# Mutating a minibinder against a HIT domain-containing protein

Target, a HIT domain-containing protein: MECYACKSISGEKRISPGPIIHEGKYWLVEHAYPTQLKGWLVIVTKRHVETLHELTKQEFAELGEICERTTKILHEALNCEKEYSMCLAEVEHFQHIHFHIIPKPHDLPAELKGSKIFAMLKVEESDAIARHDIEQFCINLKNRYAIDL

Starting binder: MPARAGTPAGRRALRRLRRRFAEDLRWLRELARELGADPDSVETNLDEFILESLDRGVSPDRIAAALDRMVDQLARALERHHGPPRRLERRR

The two are predicted to dock like this:
């Protein structure tokens, strides 16, 4: 089965309009696309694995560190009410493990609360945030990550 | 010593950084204008980065190094989206 996450990681066919926001030892932080929610990030394993139980101790340890940094940087950039974290990896061509980190805005409509927020990701490109807006945001976040430590 | 944006030292650091990058900001705005993009959006992006970094206590020198990289990154992003400029010279 063709893995679109692998193609994006290799640079063969990039999914995100912007640069990789952060490259850890085992994970990449990228912006999702298409999306209606600016700051919808994914933390993607560099290695192709499809289940959480295949992750190594070191991969899980680094994930915790990256989640901590990512949630704080998102909160500072967007003043979000909270950050959702979810990992399903069940969509065809996207079974490669990735964690969504989702900045819930204070004014999110009640009908989009919780897992229903995925309606903002399941959109056509014509209804998504413009690619250049996401690209500029990714450049901002990339540099905030770089000077954080 | 790192300076926060809301203090007198922070305001001085912000003014100093904006002055140091004034030529780059003018160049980026001109590049955006030539390519049909909004010149205010790139300036706002850089201003937000400066203010938020100062509020975290990042030193002005580290912020300046990051701004230098960001100017190039934003210019390349404009060119990828809108094509290369026809007359404007590359950053110096």
């Amino acid at each position: 089965m063709e893995c679109y996450a692998c193609k994006s990681i290799s640079g063969e066919k990039r999914i995100s309009p912007g640069p990789i926001i952060h490259e850890g030892k085992y994970w990449l932080v990228e912006h999702a696309y298409p999306t209606q929610l600016k700051g919808w990030l994914v933390i993607v394993t560099k290695r192709h694995v499809e289940t959480l139980h295949e992750l190594t101790k070191q991969e899980f340890a680094e994930l915790g560190e990256i989640c901590e940094r990512t949630t704080k940087i998102l909160h500072e950039a967007l003043n979000c009410e909270k950050e959702y974290s979810m990992c399903l990896a069940e969509v065809e061509h996207f079974q490669h493990i990735h964690f969504h980190i989702i900045p819930k805005p204070h004014d999110l409509p009640a009908e989009l609360k919780g897992s229903k927020i995925f309606a903002m990701l399941k959109v056509e490109e014509s209804d998504a945030i413009a690619r250049h807006d996401i690209e500029q945001f990714c450049i901002n976040l990339k540099n905030r990550y770089a000077i954080d430590l | 010593m790192p300076a926060r944006a809301g203090t007198p030292a922070g305001r001085r650091a912000l003014r100093r950084l904006r002055r140091r990058f004034a030529e780059d900001l003018r160049w980026l705005r001109e590049l955006a204008r030539e390519l049909g993009a909004d010149p205010d959006s790139v300036e706002t992006n850089l201003d937000e980065f400066i203010l938020e970094s100062l509020d975290r206590g990042v030193s002005p020198d580290r912020i300046a190094a990051a701004l230098d990289r960001m100017v190039d990154q934003l210019a390349r992003a404009l060119e990828r989206h809108h094509g290369p400029p026809r007359r404007l010279e590359r950053r110096r």

All structures and outcomes here are computed predictions, with no binding measured.

## Round 1: A3R and N45L

Binder Ala3, in a loop, has no lasting target contact, while Asn45, in helix 2, hydrogen-bonds to target Gln136 and Asn140. What happens when they become arginine and leucine?

Prediction: The modelled interface deteriorates sharply, leaving no reliable binding arrangement. Lost hydrogen bonds may contribute, but neither mutation can be blamed alone.

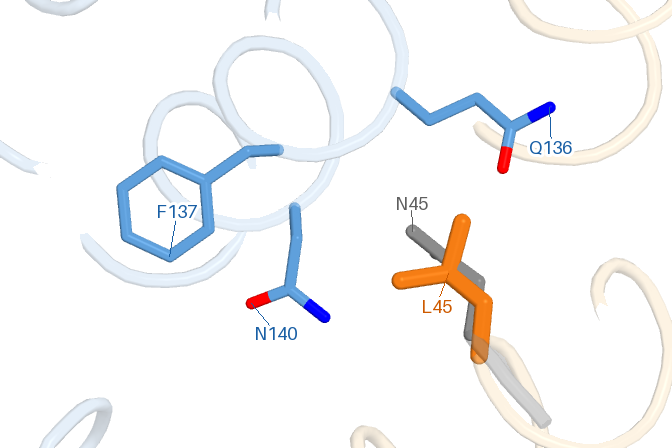
N45L overlaid on the earlier pose, with the old side chain gray, the new one orange, and target Gln136, Phe137 and Asn140 blue. The close-ups each come from a single predicted structure, whose polar contacts are dashed; only those that persist from model to model count as bonds in the text.

## Round 2: F49M

Binder Phe49, in helix 2, rests against target Asn143, Arg144 and Ile147. What does methionine do here?

Prediction: It is predicted to destabilize the complex greatly, and the binder's placement becomes uncertain. A flexible chain probably cannot replace the ring's broad, rigid surface.

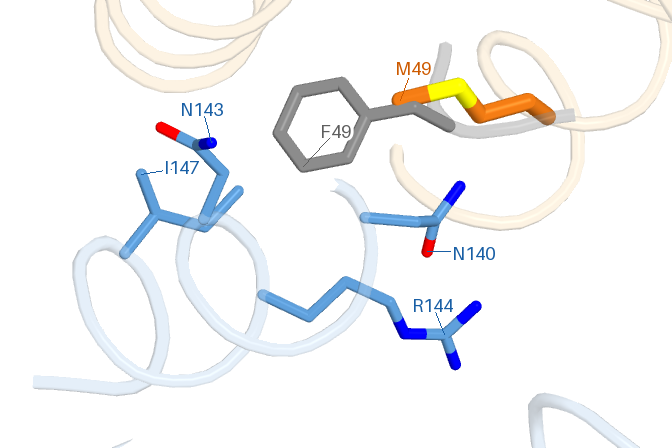
F49M overlaid on the earlier pose, beside target Asn140, Asn143, Arg144 and Ile147.

## Round 3: N45R and L74I

Binder Asn45 bonds to target Gln136 and Asn140, and binder Leu74, in helix 3, lies against target Gln136 and Ile139. How do arginine and isoleucine compare?

Prediction: Predicted affinity falls steeply, and no dependable pose emerges. Arginine's bulk or isoleucine's branching could be responsible.

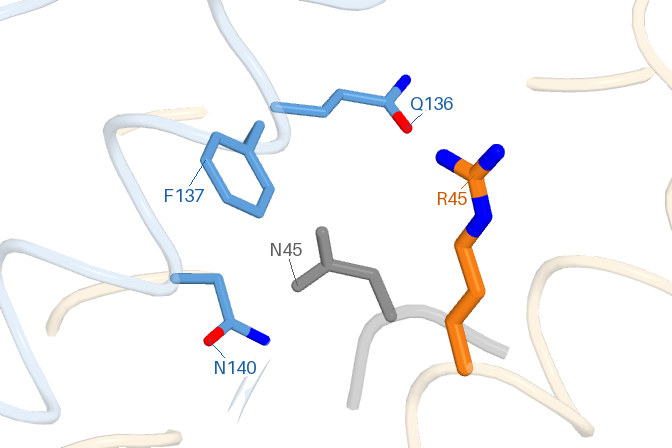
N45R overlaid on the earlier pose, near target Gln136, Phe137 and Asn140.

## Round 4: V42D and E52T

In binder helix 2, Val42 grazes target Gln136, and Glu52 forms a salt bridge with target Arg144. What follows from aspartate and threonine?

Prediction: The modelled interface improves, making this the running best. Thr52 hydrogen-bonds to Arg144, while Asp42 has no consistent partner. Binder Glu43 gains a salt bridge with target Lys38 and contact with target Gln136 and Phe137, as binder Asn45 loses its hydrogen bonds. This rearrangement may explain the gain, which belongs to the pair.

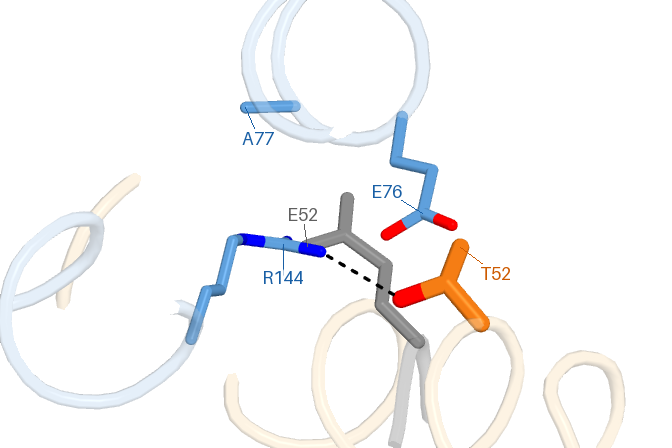
E52T with target Glu76, Ala77 and Arg144.

## Round 5: L51K

Binder Leu51, in helix 2, makes no regular contact with the target. Does lysine change anything?

Prediction: It is predicted to weaken binding. Lys51 also stays clear of the target, but binder Glu43 loses its new contacts while binder Asp42 bonds to target Gln136. The charge perhaps disturbs how the helix sits.

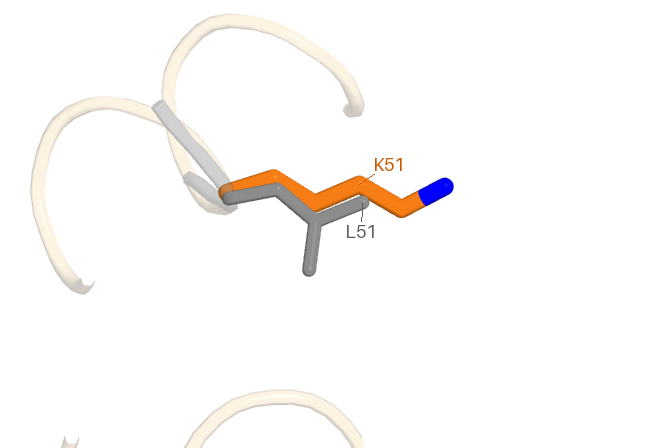
L51K, with no target residue near enough to draw.

## Round 6: Q73E

Binder Gln73, in helix 3, touches target Ile139 and hydrogen-bonds to target Asn143. What does a negative charge do here?

Prediction: Predicted affinity rises, and Q73E joins the running best. Glu73 keeps both contacts and adds a salt bridge with target Lys142, while binder His81 gains a hydrogen bond to target Glu135. Glutamate likely helps by adding complementary charge in nearly the same shape.

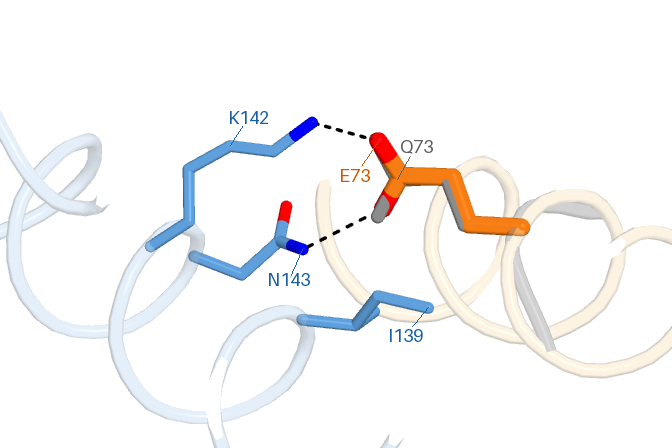
Q73E with target Ile139, Lys142 and Asn143.

## Round 7: A64G

Binder Ala64, in helix 3, has no stable target partner. What if glycine replaces it?

Prediction: Predicted affinity is about the same, so the running best keeps alanine. Gly64 has no partner either, which may explain the tolerance, although binder Ser41 gains a hydrogen bond to target Gln136.

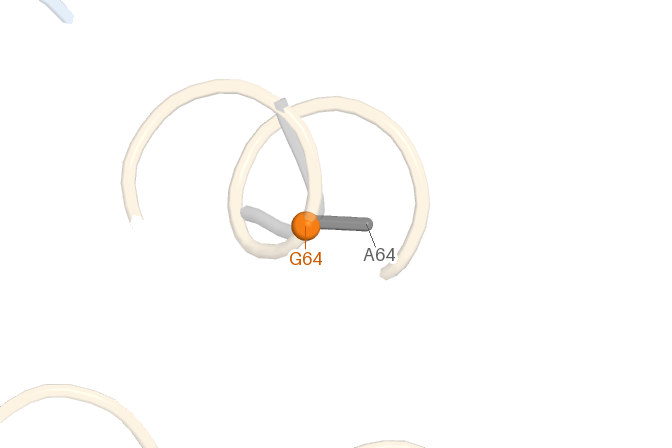
A64G, with no target residue within drawing range.

## Round 8: M70S

Binder Met70, in helix 3, presses against target Asn140 and Asn143. How does small, polar serine fare?

Prediction: The modelled interface deteriorates severely, with no trustworthy placement. Serine is probably too short to fill the space, even though these target neighbors are polar.

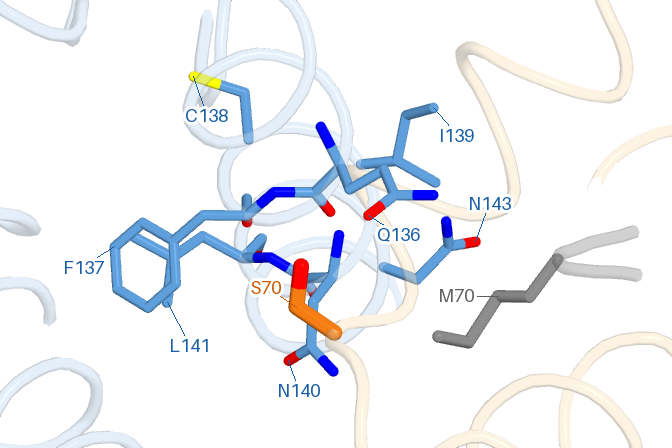
M70S overlaid on the earlier pose, with target residues including Ile139, Asn140 and Asn143.

## Round 9: R56K and R80K

Binder Arg56, in helix 2, forms salt bridges with target Glu76 and Asp148, as binder Arg80, in helix 3, does with target Glu135. What if both become lysine?

Prediction: Predicted binding holds level, and the running best keeps its arginines. The lysines form the same bridges, suggesting that positive charge is what counts.

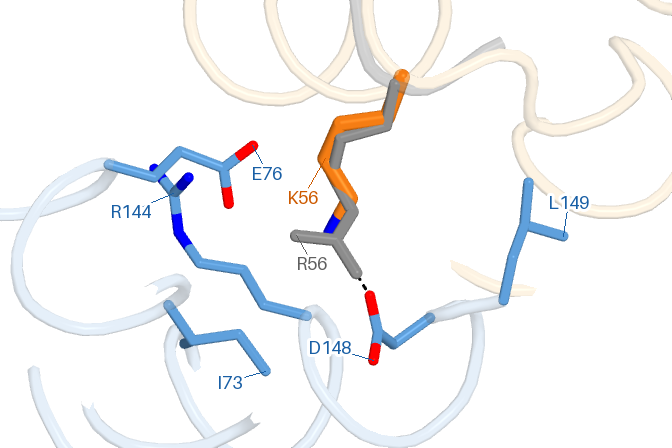
R56K with target residues including Glu76, Arg144 and Asp148.

## Round 10: F49Q

Binder Phe49 still covers target Asn143, Arg144 and Ile147. What does glutamine make of this partly polar patch?

Prediction: Predicted affinity falls sharply. Gln49 retains only Arg144, and binder Thr52, Arg56 and Arg62 also lose contacts. As with methionine, the missing ring is the likely cause.

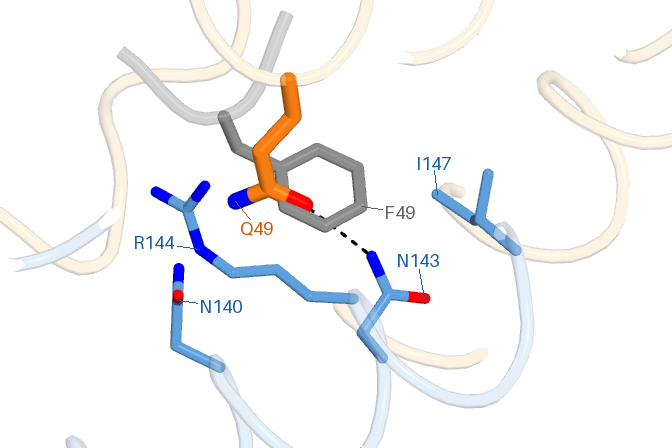
F49Q with target Asn140, Asn143, Arg144 and Ile147.

## Round 11: T52H and A77I

Binder Thr52 touches target Glu76 and bonds to target Arg144, while binder Ala77, in helix 3, meets target Glu135. What comes of enlarging both?

Prediction: The pair is predicted to weaken binding greatly. His52 keeps threonine's contacts, and Ile77 reaches target His132, Glu135, Gln136 and Ile139. Crowding is possible, but the contacts do not explain the loss.

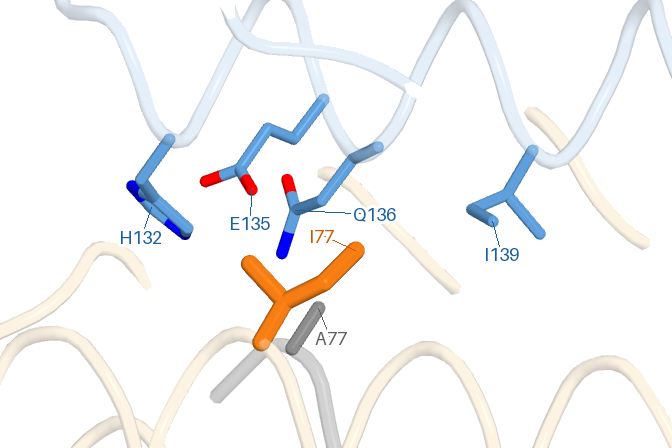
A77I with target His132, Glu135, Gln136 and Ile139.

## Round 12: R69Q

Binder Arg69, in helix 3, only brushes target Asn143 and Ile147. Does glutamine make a difference?

Prediction: The modelled interface deteriorates. Gln69 skims target Lys142 and Asn143, and such faint contacts offer no clear reason.

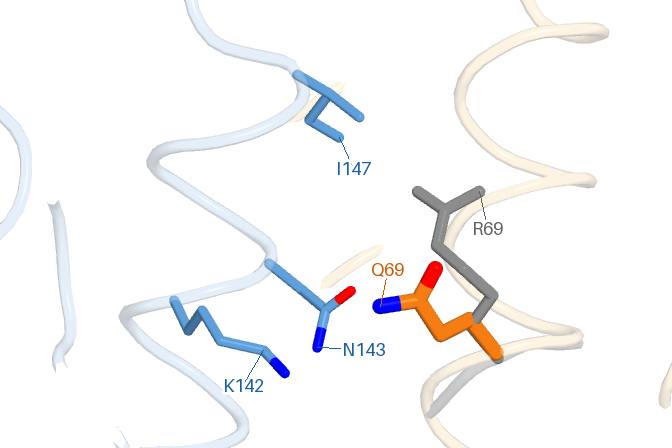
R69Q with target Lys142, Asn143 and Ile147.

## Round 13: N45L

In the running best, binder Asn45 no longer has a consistent target contact. What does leucine do on its own?

Prediction: It is predicted to strengthen binding greatly and enters the running best. Leu45 nestles against target Gln136 and Asn140, and binder Ser41 and Asp42 gain hydrogen bonds to Gln136, though binder Ala66 and Met70 lose some packing. Leucine probably adds surface where asparagine had no bonds left to lose. Round 1 may have differed because of A3R or the earlier sequence background.

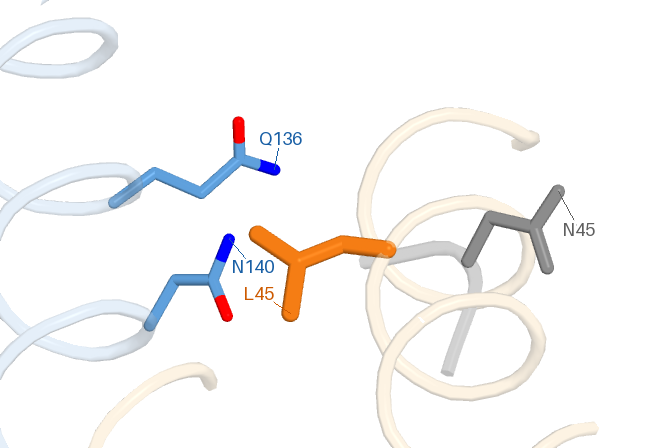
N45L with target Gln136 and Asn140.

## Round 14: S41T

Binder Ser41, in helix 2, now hydrogen-bonds to target Gln136. How does threonine, which also has a hydroxyl, compare?

Prediction: Predicted affinity falls. Thr41 merely grazes Gln136, perhaps because its extra methyl group turns the hydroxyl away.

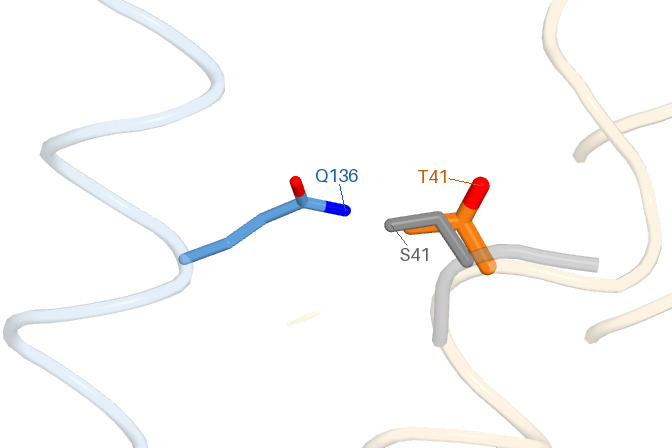
S41T with target Gln136.

## Round 15: R69F

Binder Arg69 now hydrogen-bonds to target Asn143. What happens with an aromatic ring in its place?

Prediction: Phenylalanine is predicted to destabilize the complex severely, leaving the pose unresolved. Taken with round 12, this suggests that arginine's reach or charged tip matters.

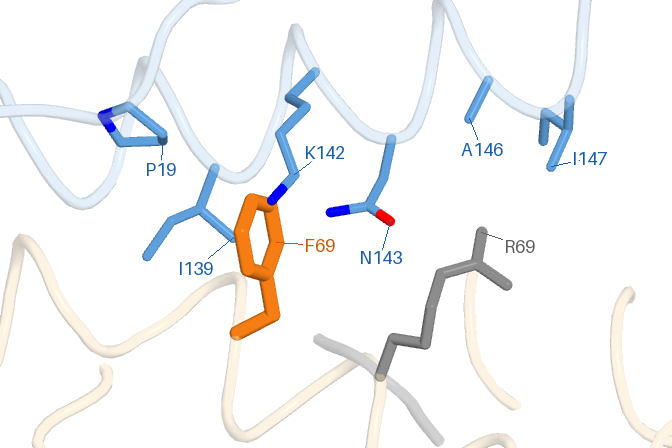
R69F overlaid on the earlier pose, with target residues including Lys142, Asn143 and Ile147.

## Round 16: V58S

Binder Val58, in a loop, leans on target Ile147. What is the effect of serine?

Prediction: Predicted affinity hardly moves, and valine stays. Ser58 lightly touches target Ile147 and Asp148, and binder Arg56 comes near the like-charged target Arg144. Valine's packing seems to contribute little.

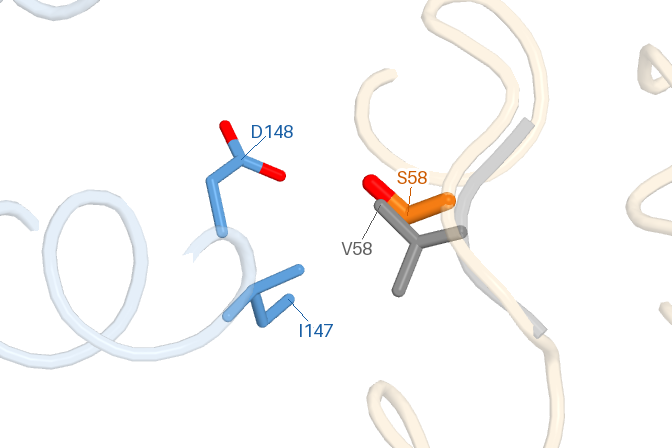
V58S with target Ile147 and Asp148.

## Round 17: L45T and R80A

Binder Leu45 contacts target Gln136 and Asn140, and binder Arg80 pairs with target Glu135. What if both are shortened?

Prediction: The modelled interface deteriorates markedly. Thr45 reaches only Asn140, Ala80 forms no bridge, and binder Arg69 loses its hydrogen bond. These losses probably outweigh new contacts with target Arg144, though each mutation's share is unknown.

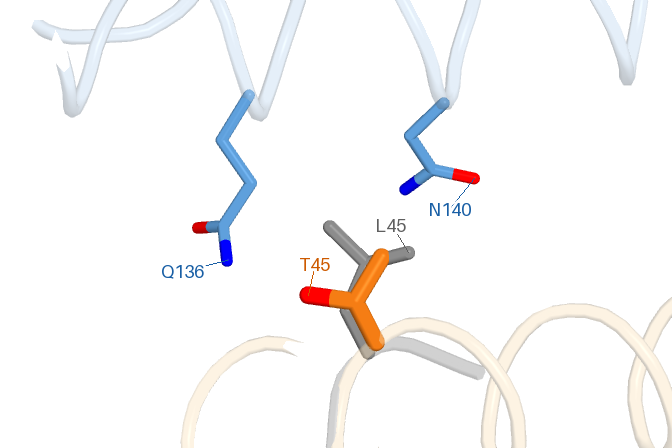
L45T with target Gln136 and Asn140.

## Round 18: F49G and R69K

Binder Phe49 spans target Asn143, Arg144 and Ile147, and binder Arg69 bonds to that same Asn143. What do glycine and lysine bring?

Prediction: Together they are predicted to weaken binding greatly. Gly49 scarcely reaches Arg144 and Ile147, Lys69 loses touch, and the binder shifts, rearranging its contacts with target Gln136 and Asn140. Losing the ring fits rounds 2 and 10, but lysine may contribute.

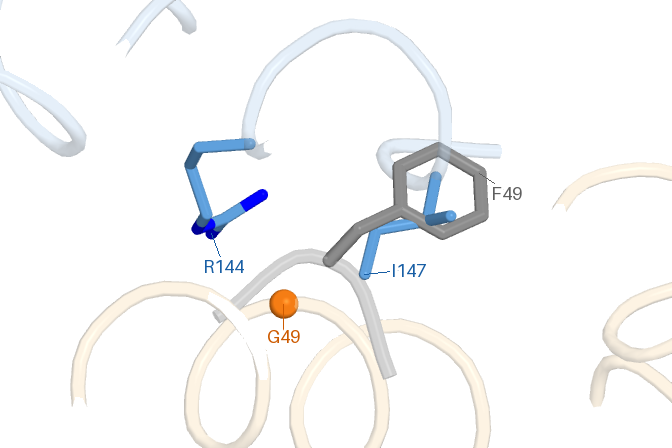
F49G with target Arg144 and Ile147, the old binder overlaid on the new pose.

## The resulting design

The best design overall carries V42D, N45L, E52T and Q73E, and its predicted affinity is far above that of the start.

Final binder: MPARAGTPAGRRALRRLRRRFAEDLRWLRELARELGADPDSDETLLDEFILTSLDRGVSPDRIAAALDRMVDELARALERHHGPPRRLERRR

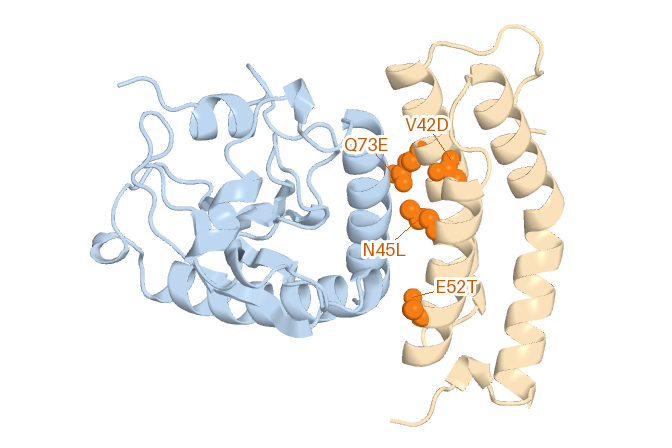
The final complex, with the target pale blue, the binder pale orange and the mutated side chains as orange spheres.

## What this target wants from a binder

The predictions favor binder helices 2 and 3 lying along the target's helical stretch from Arg131 to Asp148. Although much of that surface is polar, they favor substantial nonpolar side chains against it: an aromatic ring at binder position 49, methionine at 70 and, alongside the other retained mutations, leucine at 45.

Around these, they favor matched charges: glutamate at binder position 73 for target Lys142, and arginine or lysine at 56 and 80 for target Glu76, Asp148 and Glu135. Preferred hydrogen bonds link binder Ser41 and Asp42 to target Gln136, binder Thr52 to target Arg144, and binder Arg69 to target Asn143.

Binder positions 58 and 64 appear tolerant. The predictions argue against replacing the binder's Phe49 or Arg69, shrinking Met70, branching Ser41, putting lysine at 51, enlarging 52 and 77 together, or shortening 45 and 80 together.